Designing a minibinder against a putative SnoaL-like enzyme from Inhella

The site on this target, a putative SnoaL-like aldol condensation-catalyzing enzyme from Inhella, posed a problem of mixed chemistry. Its largely helical surface set leucines among acidic side chains and glutamines, with loops at the edges. A binder had to cover the nonpolar groups without leaving their polar neighbors cut off from water and short of partners. All structures and outcomes here were computed, with each effect taken from a model's assessment of the predicted interface and none measured.

Target sequence: MDCQALEAEDLLRQFWQLANTQQWTAMGQLLDPGLRYEVPQTREFITGREGFVDFFATWPQPWRVEVERCIAQGDQLAVQMSFHDDSGSPMTCVGFYELAGGRIRRIVEYWPVNYEPPARHSAHVQRLP

Starting binder sequence: MKEEIREEIASLEKRLRFLRGWLEALEESEEKDSAVARQAMERLRARIKKVEAELRAAKRRAQ

Folding the sequences together gives this model.
């Protein structure tokens, strides 16, 4: 058991709990002032904690996240989340976080989109309804 | 002083810096009096106290 990994996961879960309860300034304090937030799929980025908080606080619909899985090693986390708003089915987010000094300093997020698979030549592949 | 004790002390010091930074962040927020923030800070203070005791014990073993 890695105590540092457990503490990192606890911070990550608290961060999103603060967001889910709209405690925006507390959420922002858990971000490093020079936070780098990146979404490679869209080539978008935000520099700074204020910009990150503003982006989420101004989301056009009410929203919340559920942390589905968090794997931590040292100061690094890999996180799977469900993002829920009124615009449709929940979206999946997979993110990689870097922590330092009790704050989040870097976030890289991917937002996979559901798709229909091509025909498979293997009989072993099954699909859920 | 054993290499294992040196590593233990360094690890505890790193954890303490992390936990103290986290506590400071919550204490500096405008919502520090919210139920969520107060619970988190209470847990952090207790954890910090525990890690401080572990650090003191490790340093005594290193003498």
């Amino acid at each position: 058991m890695d105590c540092q990994a457990l503490e990192a996961e606890d911070l990550l879960r608290q961060f999103w709990q603060l967001a889910n309860t709209q405690q925006w300034t507390a959420m922002g304090q858990l971000l490093d002032p020079g936070l780098r937030y990146e979404v490679p799929q869209t080539r978008e980025f935000i520099t700074g904690r204020e910009g990150f908080v503003d982006f989420f606080a101004t989301w056009p619909q009410p929203w919340r996240v559920e942390v589905e899985r968090c794997i931590a090693q040292g100061d690094q986390l890999a996180v799977q989340m469900s993002f829920h708003d009124d615009s449709g089915s929940p979206m999946t987010c997979v993110g990689f976080y870097e922590l330092a000094g009790g704050r989040i300093r870097r976030i890289v997020e991917y937002w996979p989109v559901n798709y229909e698979p091509p025909a498979r030549h293997s009989a072993h592949v099954q699909r859920l309804p | 002083m054993k290499e294992e004790i040196r590593e233990e002390i360094a690890s505890l010091e790193k954890r303490l810096r992390f936990l103290r930074g986290w506590l400071e962040a919550l204490e500096e927020s405008e919502e520090k009096d919210s139920a969520v923030a107060r619970q988190a800070m209470e847990r952090l203070r207790a954890r910090i106290k525990k890690v401080e005791a572990e650090l003191r014990a490790a340093k005594r073993r290193a003498q």

The 63-residue binder met the target with two helices and the loop between them. In the starting model, its first helix laid Phe18 and Trp22 against the target's Leu11, its loop ran past the target's Gln23 to Ala26, and its second helix reached the target's Gln17 and Glu7. Each step made one or more swaps in the parent sequence, meaning the best binder up to that point, and was compared with it.

Step 1. Arg15Glu and Ser29Asp together gave a large predicted loss. The model could no longer place the binder with confidence. In the parent, Arg15 of the first helix had touched the target's Cys3 and formed a salt bridge with its Glu7, while Ser29 of the loop lay against the target's Ala26. Putting an acid opposite Glu7 probably turned attraction into repulsion, although the loop swap may have contributed. Neither was kept.

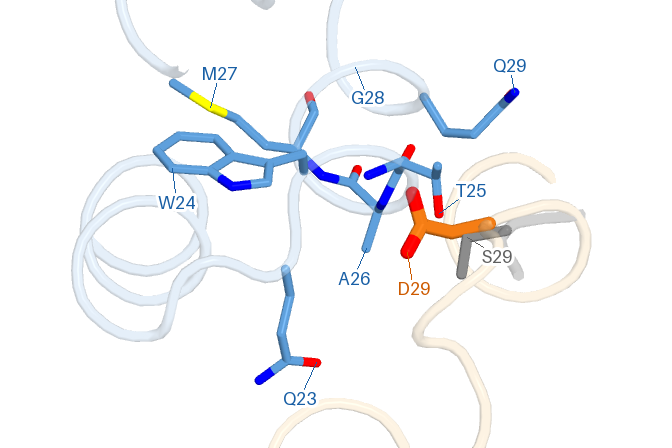
Ser29Asp, laid onto the parent's pose near target residues Gln23 to Gln29, with the old side chain in gray, the new one in orange and the target's residues in blue. Throughout, dashed lines are the polar contacts of just the one model drawn; the description keeps to bonds found in a majority of the models.

Step 2. With Val36Ile and Val51Leu, both in the second helix, predicted binding was stronger. Val36 had rested against the target's Gln17, and isoleucine, larger by one carbon, also reached its Thr21. Val51 had made no consistent contact, and Leu51 only grazed the target's Glu7. Extra nonpolar contact at position 36 was a plausible cause, but the swaps were not tested separately. Both entered the parent sequence.

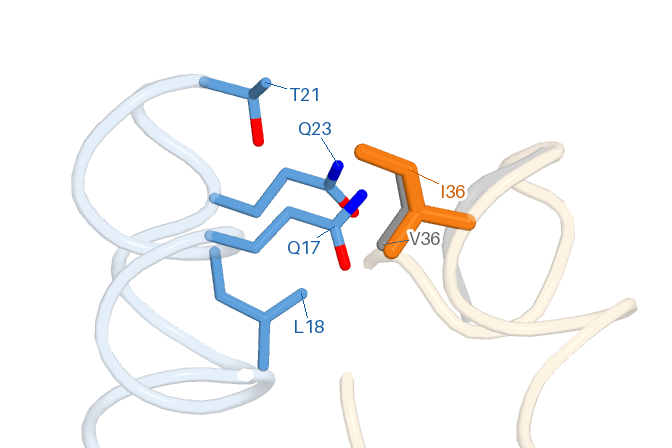
Val36Ile with the target's Gln17, Leu18, Thr21 and Gln23.

Step 3. The pair Trp22Phe and Ala25Thr came out far behind in the prediction. No reliable binding arrangement emerged. The binder's Trp22 had covered the target's Asp10, Leu11, Gln14 and Leu30 and hydrogen-bonded to Gln14, while Ala25, a helical turn later, touched the target's Gln29. Phenylalanine has no side-chain hydrogen-bond donor, and threonine's branched side chain suits a helix less well than alanine's methyl group. Either could have mattered, and both were dropped.

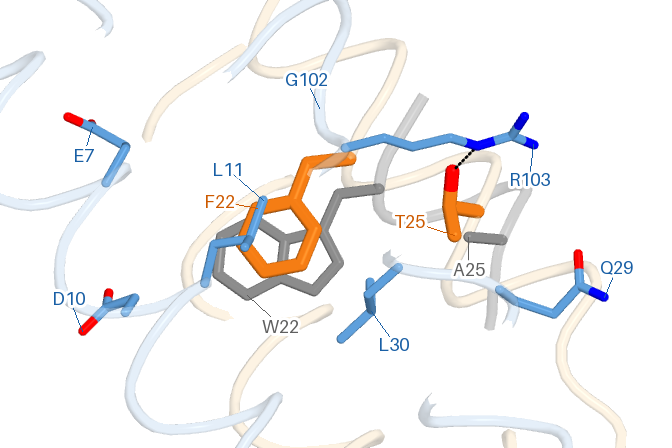
Trp22Phe and Ala25Thr among target residues including Asp10, Leu11, Gln29 and Leu30.

Step 4. Ser11Asn, Trp22Val and Glu31Asp were jointly disfavored by the calculation. Binder position 11 stayed clear of the target. Val22 touched the target's Leu11 and Gly102 but gave up Asp10, Gln14 and Leu30. In the loop, Asp31 still hydrogen-bonded to the target backbone from Trp24 to Ala26, yet no longer nestled against Ala26. The binder also lost the salt bridge from Lys14 to the target's Asp75 and a backbone hydrogen bond from Gly21 to the target's Arg103. Gains elsewhere, including a salt bridge from the binder's Glu28 to that arginine, apparently could not offset the shorter side chains. The parent stayed unchanged.

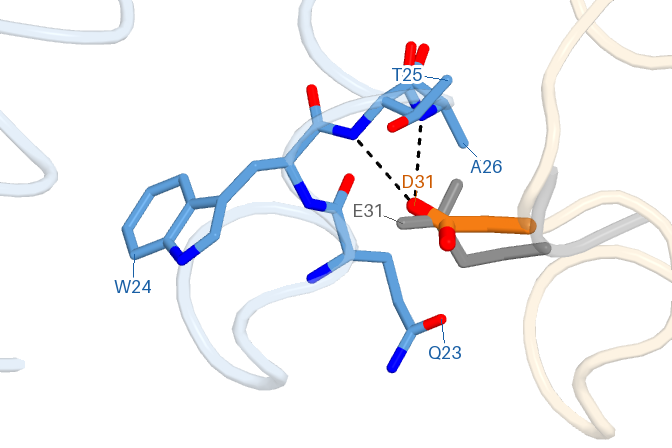
Glu31Asp beside the target's Gln23, Trp24, Thr25 and Ala26.

Step 5. Combining Trp22Met, Ala25Tyr and Leu26Ile was expected to reduce affinity sharply. The binder's position on the target became uncertain. These swaps reshaped one stretch of the first helix: a flexible chain replaced the broad ring over the target's Leu11, a bulky ring replaced the methyl group by its Gln29, and an isomer replaced the leucine touching its Gln14. The fit was presumably disrupted, but no single swap could be blamed, and none was retained.

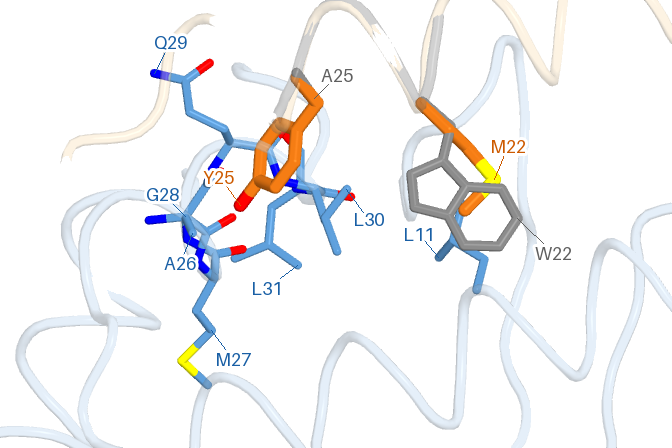
Trp22Met and Ala25Tyr, laid onto the parent's pose, with the target's Leu11 and Ala26 to Leu31.

Step 6. For Arg15Glu, Phe18Val and Arg47Gln, predicted binding was much weaker. The model found no dependable complex. The binder's Phe18 had lain among the target's Glu7, Ala8, Leu11, Leu99 and Gly102, a spread that valine would struggle to span. Arg15 had paired with the target's Glu7, and Arg47, from the second helix, with both Glu7 and Asp10. The set thus removed nonpolar bulk and complementary charge at once, leaving their shares of the loss unknown. It was discarded.

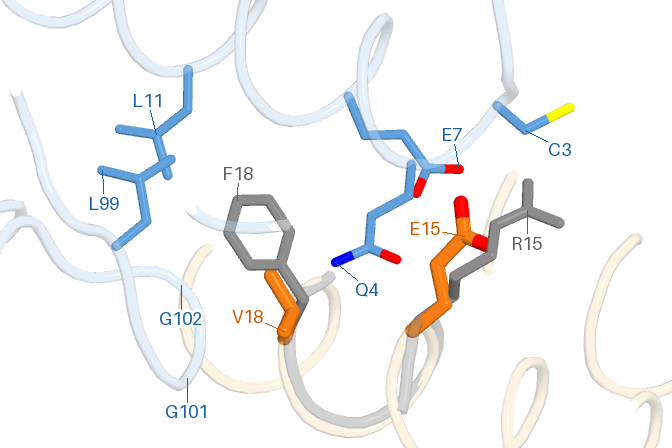
Phe18Val and Arg15Glu, laid onto the parent's pose, near target residues including Cys3, Glu7, Leu11 and Leu99.

Step 7. Ala25Phe with Glu31Asp produced a predicted loss. Phe25 kept alanine's contact with the target's Gln29 and extended to its Gly102 and Arg103, but the binder's Gly21 lost its hydrogen bond to Arg103. As in step 4, Asp31 held the target's backbone while losing its close fit against Ala26. The large ring may have shifted the helix, or the shorter acid may have seated the loop less well. Neither swap went forward.

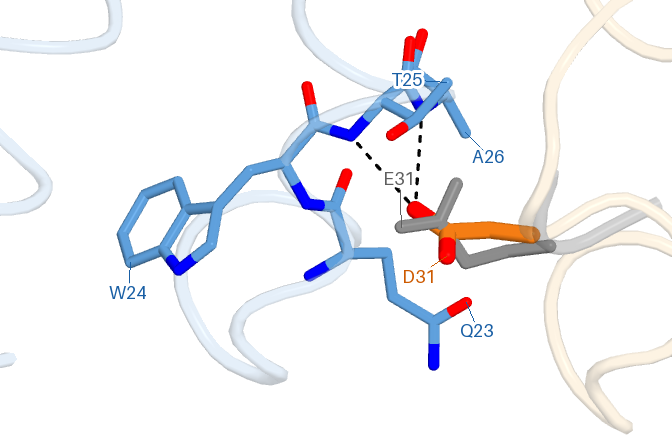
Glu31Asp next to target residues Gln23 to Ala26.

Step 8. The variant carrying Trp22Phe and Ile36Glu came out behind in the prediction. Phe22 covered the same target residues as tryptophan but lacked the hydrogen bond to Gln14. Glu36 traded nonpolar contact with the target's Gln17 and Thr21 for hydrogen bonds to its Gln17 and Gln23, which may not have repaid the cost of drawing a charge out of water. The binder's Gly21 bond and part of Glu31's hold on the target backbone also disappeared. Both swaps were dropped, although the surviving complex suggested that Phe22 alone did not explain the collapse in step 3.

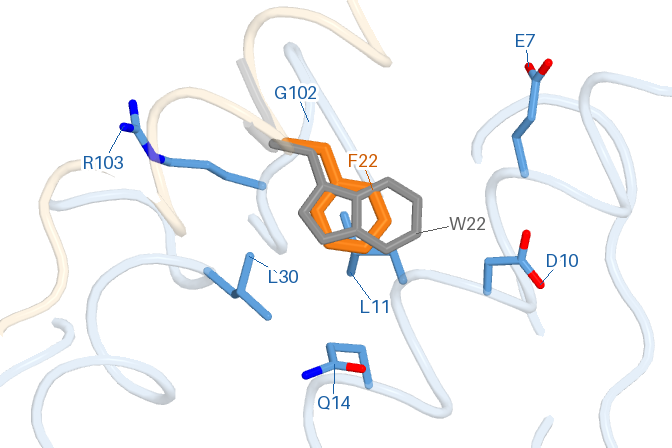
Trp22Phe among target residues including Asp10, Leu11, Gln14 and Leu30.

Step 9. The calculation strongly disfavored Phe18Asn, Gly21Glu and Ala25Thr in combination. It could not settle on a placement for the binder. Asparagine offered a small polar amide where a ring had covered the target's Leu11 and Leu99. Glutamate added bulk where Gly21 had brought the binder's backbone close enough to bond with the target's Arg103. Threonine at position 25, by the target's Gln29, had also featured in step 3, but was never tried alone. All were plausible contributors, and the parent was kept.

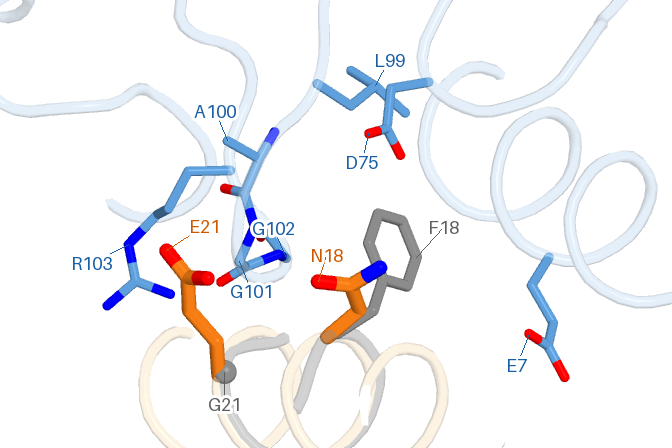
Phe18Asn and Gly21Glu, laid onto the parent's pose, with the target's Glu7, Asp75 and Leu99 to Arg103.

Step 10. A large predicted loss followed Arg17Val and Ala40Asp. No trustworthy complex was obtained. Arg17 in the first helix had only brushed the target's Gly101, and Ala40 in the second had only brushed its Gln14, so the old contacts did little to explain the result. Aspartate may have put a charge into a tight space, or the swaps may have unsettled the binder's helices. They were not carried forward.

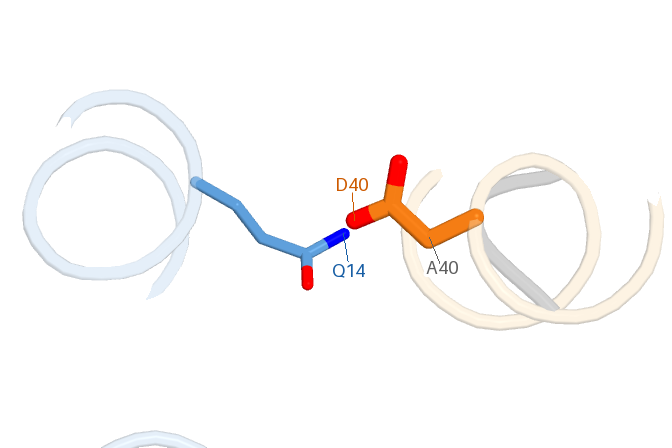
Ala40Asp, laid onto the parent's pose, beside the target's Gln14.

Step 11. On its own, Ala37Asn was expected to reduce affinity substantially. Ala37, early in the second helix, had not consistently reached the target, whereas asparagine hydrogen-bonded to the target's Gln23. Meanwhile the binder's Gly21 lost its bond to the target's Arg103, and Glu31 lost its fit against the target's Ala26. Accommodating the amide may have shifted this particular parent, though the contacts hardly accounted for so large an effect. The parent kept alanine.

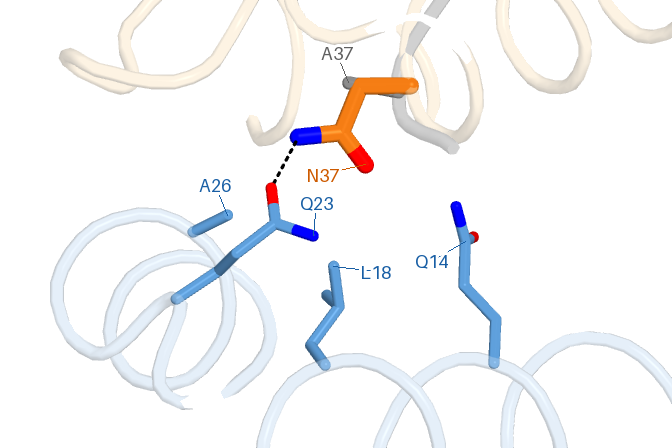
Ala37Asn with the target's Gln14, Leu18, Gln23 and Ala26.

Step 12. Lys14Asp left predicted binding far weaker. The model lost confidence in where the binder sat. Lys14, in the first helix, had formed a salt bridge with the target's Asp75, and the swap would have set one carboxylate opposite another. As a lone change, it tied the loss to this position, most likely through charge reversal. Lysine was retained.

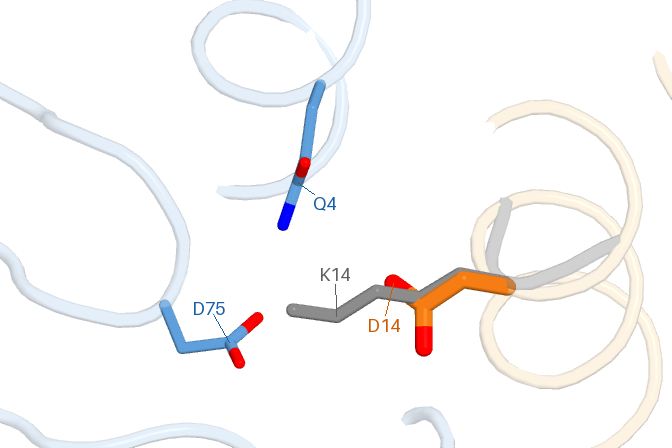
Lys14Asp, laid onto the parent's pose, with the target's Gln4 and Asp75.

Step 13. Trp22Tyr gave a predicted gain. Tyrosine preserved the contacts with the target's Asp10, Leu11, Gln14 and Leu30, and replaced the hydrogen bond to Gln14 with bonds to the side chain and backbone of Asp10. The binder's Ala25 and Leu26 also settled against the target's Leu30. A ring tipped with a hydroxyl seemed to suit this mixed surface, covering the leucines while satisfying a polar neighbor, which phenylalanine, valine and methionine could not both do. Tyr22 joined the parent sequence.

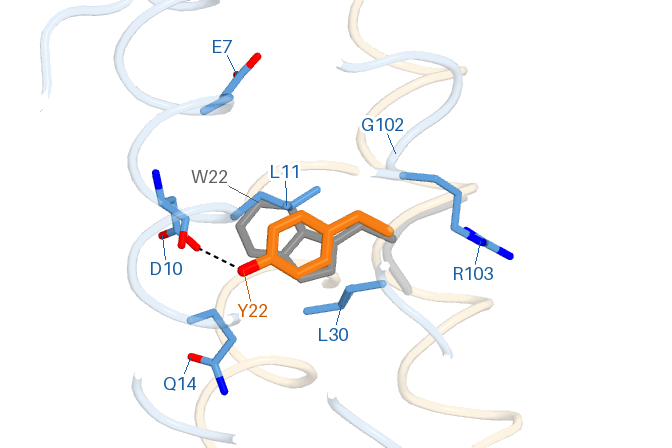
Trp22Tyr among target residues including Asp10, Leu11, Gln14 and Leu30.

Step 14. With Ser11Asn alone, predicted binding was essentially unchanged. Neither polar side chain engaged the target from this part of the first helix, which suggested that the swap had also mattered little in step 4. Serine stayed.

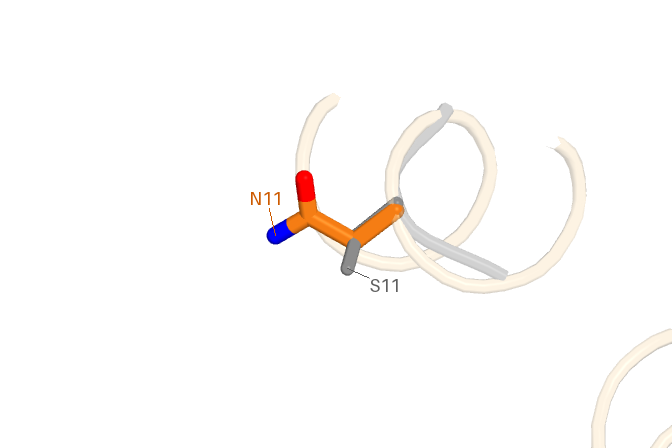
Ser11Asn, with no target residue close enough to be drawn.

Step 15. Gly21Asn and Ser29Gln were together expected to reduce affinity. Asn21 touched the target's Gly101 but lost glycine's backbone bond to Arg103. Ser29 had lain against the target's Thr25 and Ala26, while Gln29 reached only Thr25. The binder's Tyr22 and Ala25 also slipped away from the target's Gln14 and Leu30, respectively. New contacts, including one from the binder's Arg43 to the target's Gln14, did not compensate. The larger side chains may have hindered a close approach, and both were dropped.

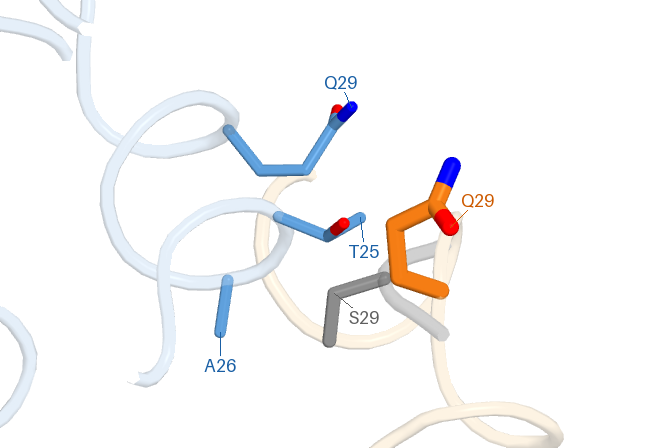
Ser29Gln beside the target's Thr25, Ala26 and Gln29.

Step 16. Ile5Val came out about level with the parent in the prediction. This position, near the start of the first helix, lay outside the interface with either residue, so trimming one carbon had little apparent effect. The parent sequence stood.

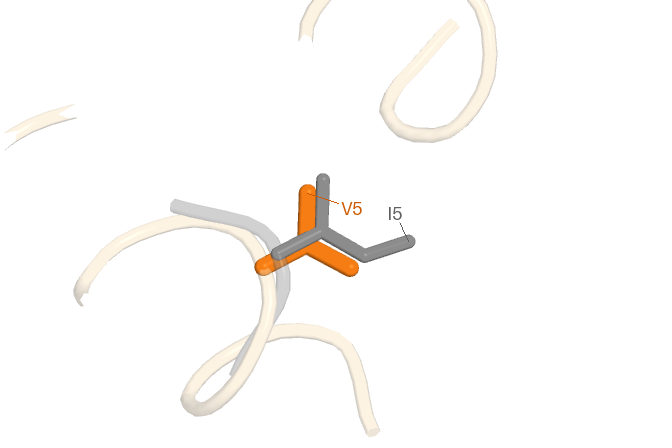
Ile5Val, with no target residue near enough to be shown.

Step 17. The combination of Ile5Val, Ala37Asn and Lys50Ala was favored by the calculation. Binder positions 5 and 50 made no lasting contact with the target before or after. Asn37 now hydrogen-bonded to both the target's Gln14 and its Gln23. The neighboring Ile36 left the target's Thr21, settled against its Leu18 and Gln23, and made a backbone hydrogen bond to its Gln14. The contrast with step 11 suggested that asparagine's value depended on its context, which now included Tyr22, Val5 and Ala50. Ile5Val had been neutral alone and Lys50Ala was never isolated, so the credit could not be assigned to one swap. All three were kept.

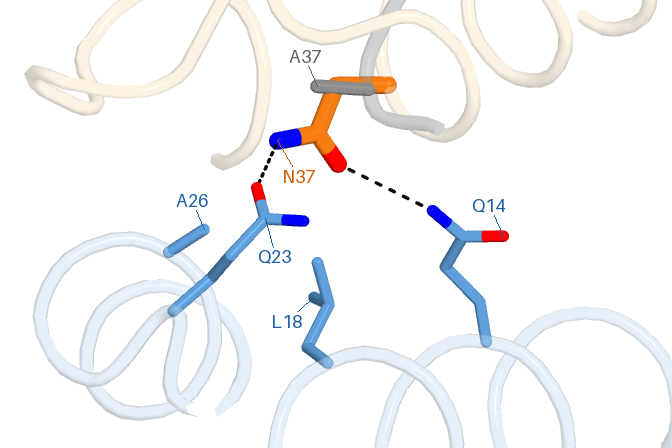
Ala37Asn amid the target's Gln14, Leu18, Gln23 and Ala26.

The design from step 17 was the best overall. It carried Ile5Val, Trp22Tyr, Val36Ile, Ala37Asn, Lys50Ala and Val51Leu, had a confidently modelled interface, and was predicted to bind far more strongly than the start.

Final binder sequence: MKEEVREEIASLEKRLRFLRGYLEALEESEEKDSAINRQAMERLRARIKALEAELRAAKRRAQ

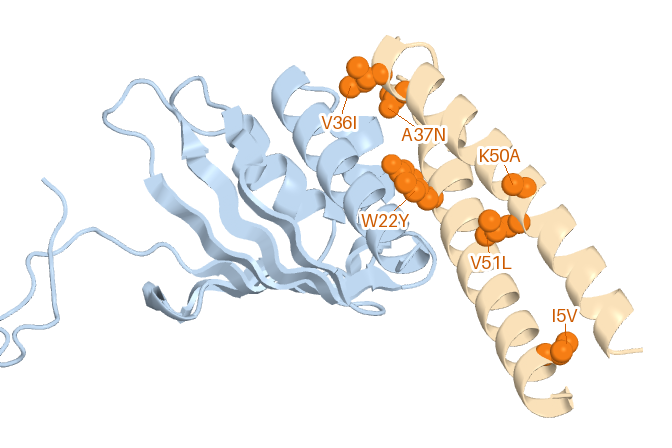
The whole final complex, with the target in pale blue, the binder in pale orange and the side chains that differ from the start as orange spheres.

For this target, the predictions favored aromatic rings over the leucines, flanked by positive charge. The binder's Phe18 covered the target's Leu11 and Leu99, while Tyr22 covered Leu11 and Leu30 and bonded to Asp10. Tyrosine's advantage over tryptophan was shown directly, whereas the case for Phe18 rested on contacts and combined swaps. The binder's Lys14 paired with the target's Asp75, Arg15 and Arg47 with its Glu7, and Arg43 with its Asp10.

Around that center, the favored designs kept small residues at binder positions 21, 25, 29 and 40, and a glutamate at 31 that reached the target's backbone at Thr25 and Ala26. They carried nonpolar Ile36 against the target's Gln17 and Leu18. Asn37, linking the target's Gln14 and Gln23, was favored only in the final context. Binder positions 5 and 11 tolerated conservative swaps.

The clearest thing to avoid, by these predictions, was an acid facing the target's Asp75, and probably one facing its Glu7. Variants that replaced the ring at 18 or 22 with a nonaromatic residue, enlarged the small residues, shortened Glu31 or put a charge at 36 also fell behind, although each carried other swaps that may have shared the blame.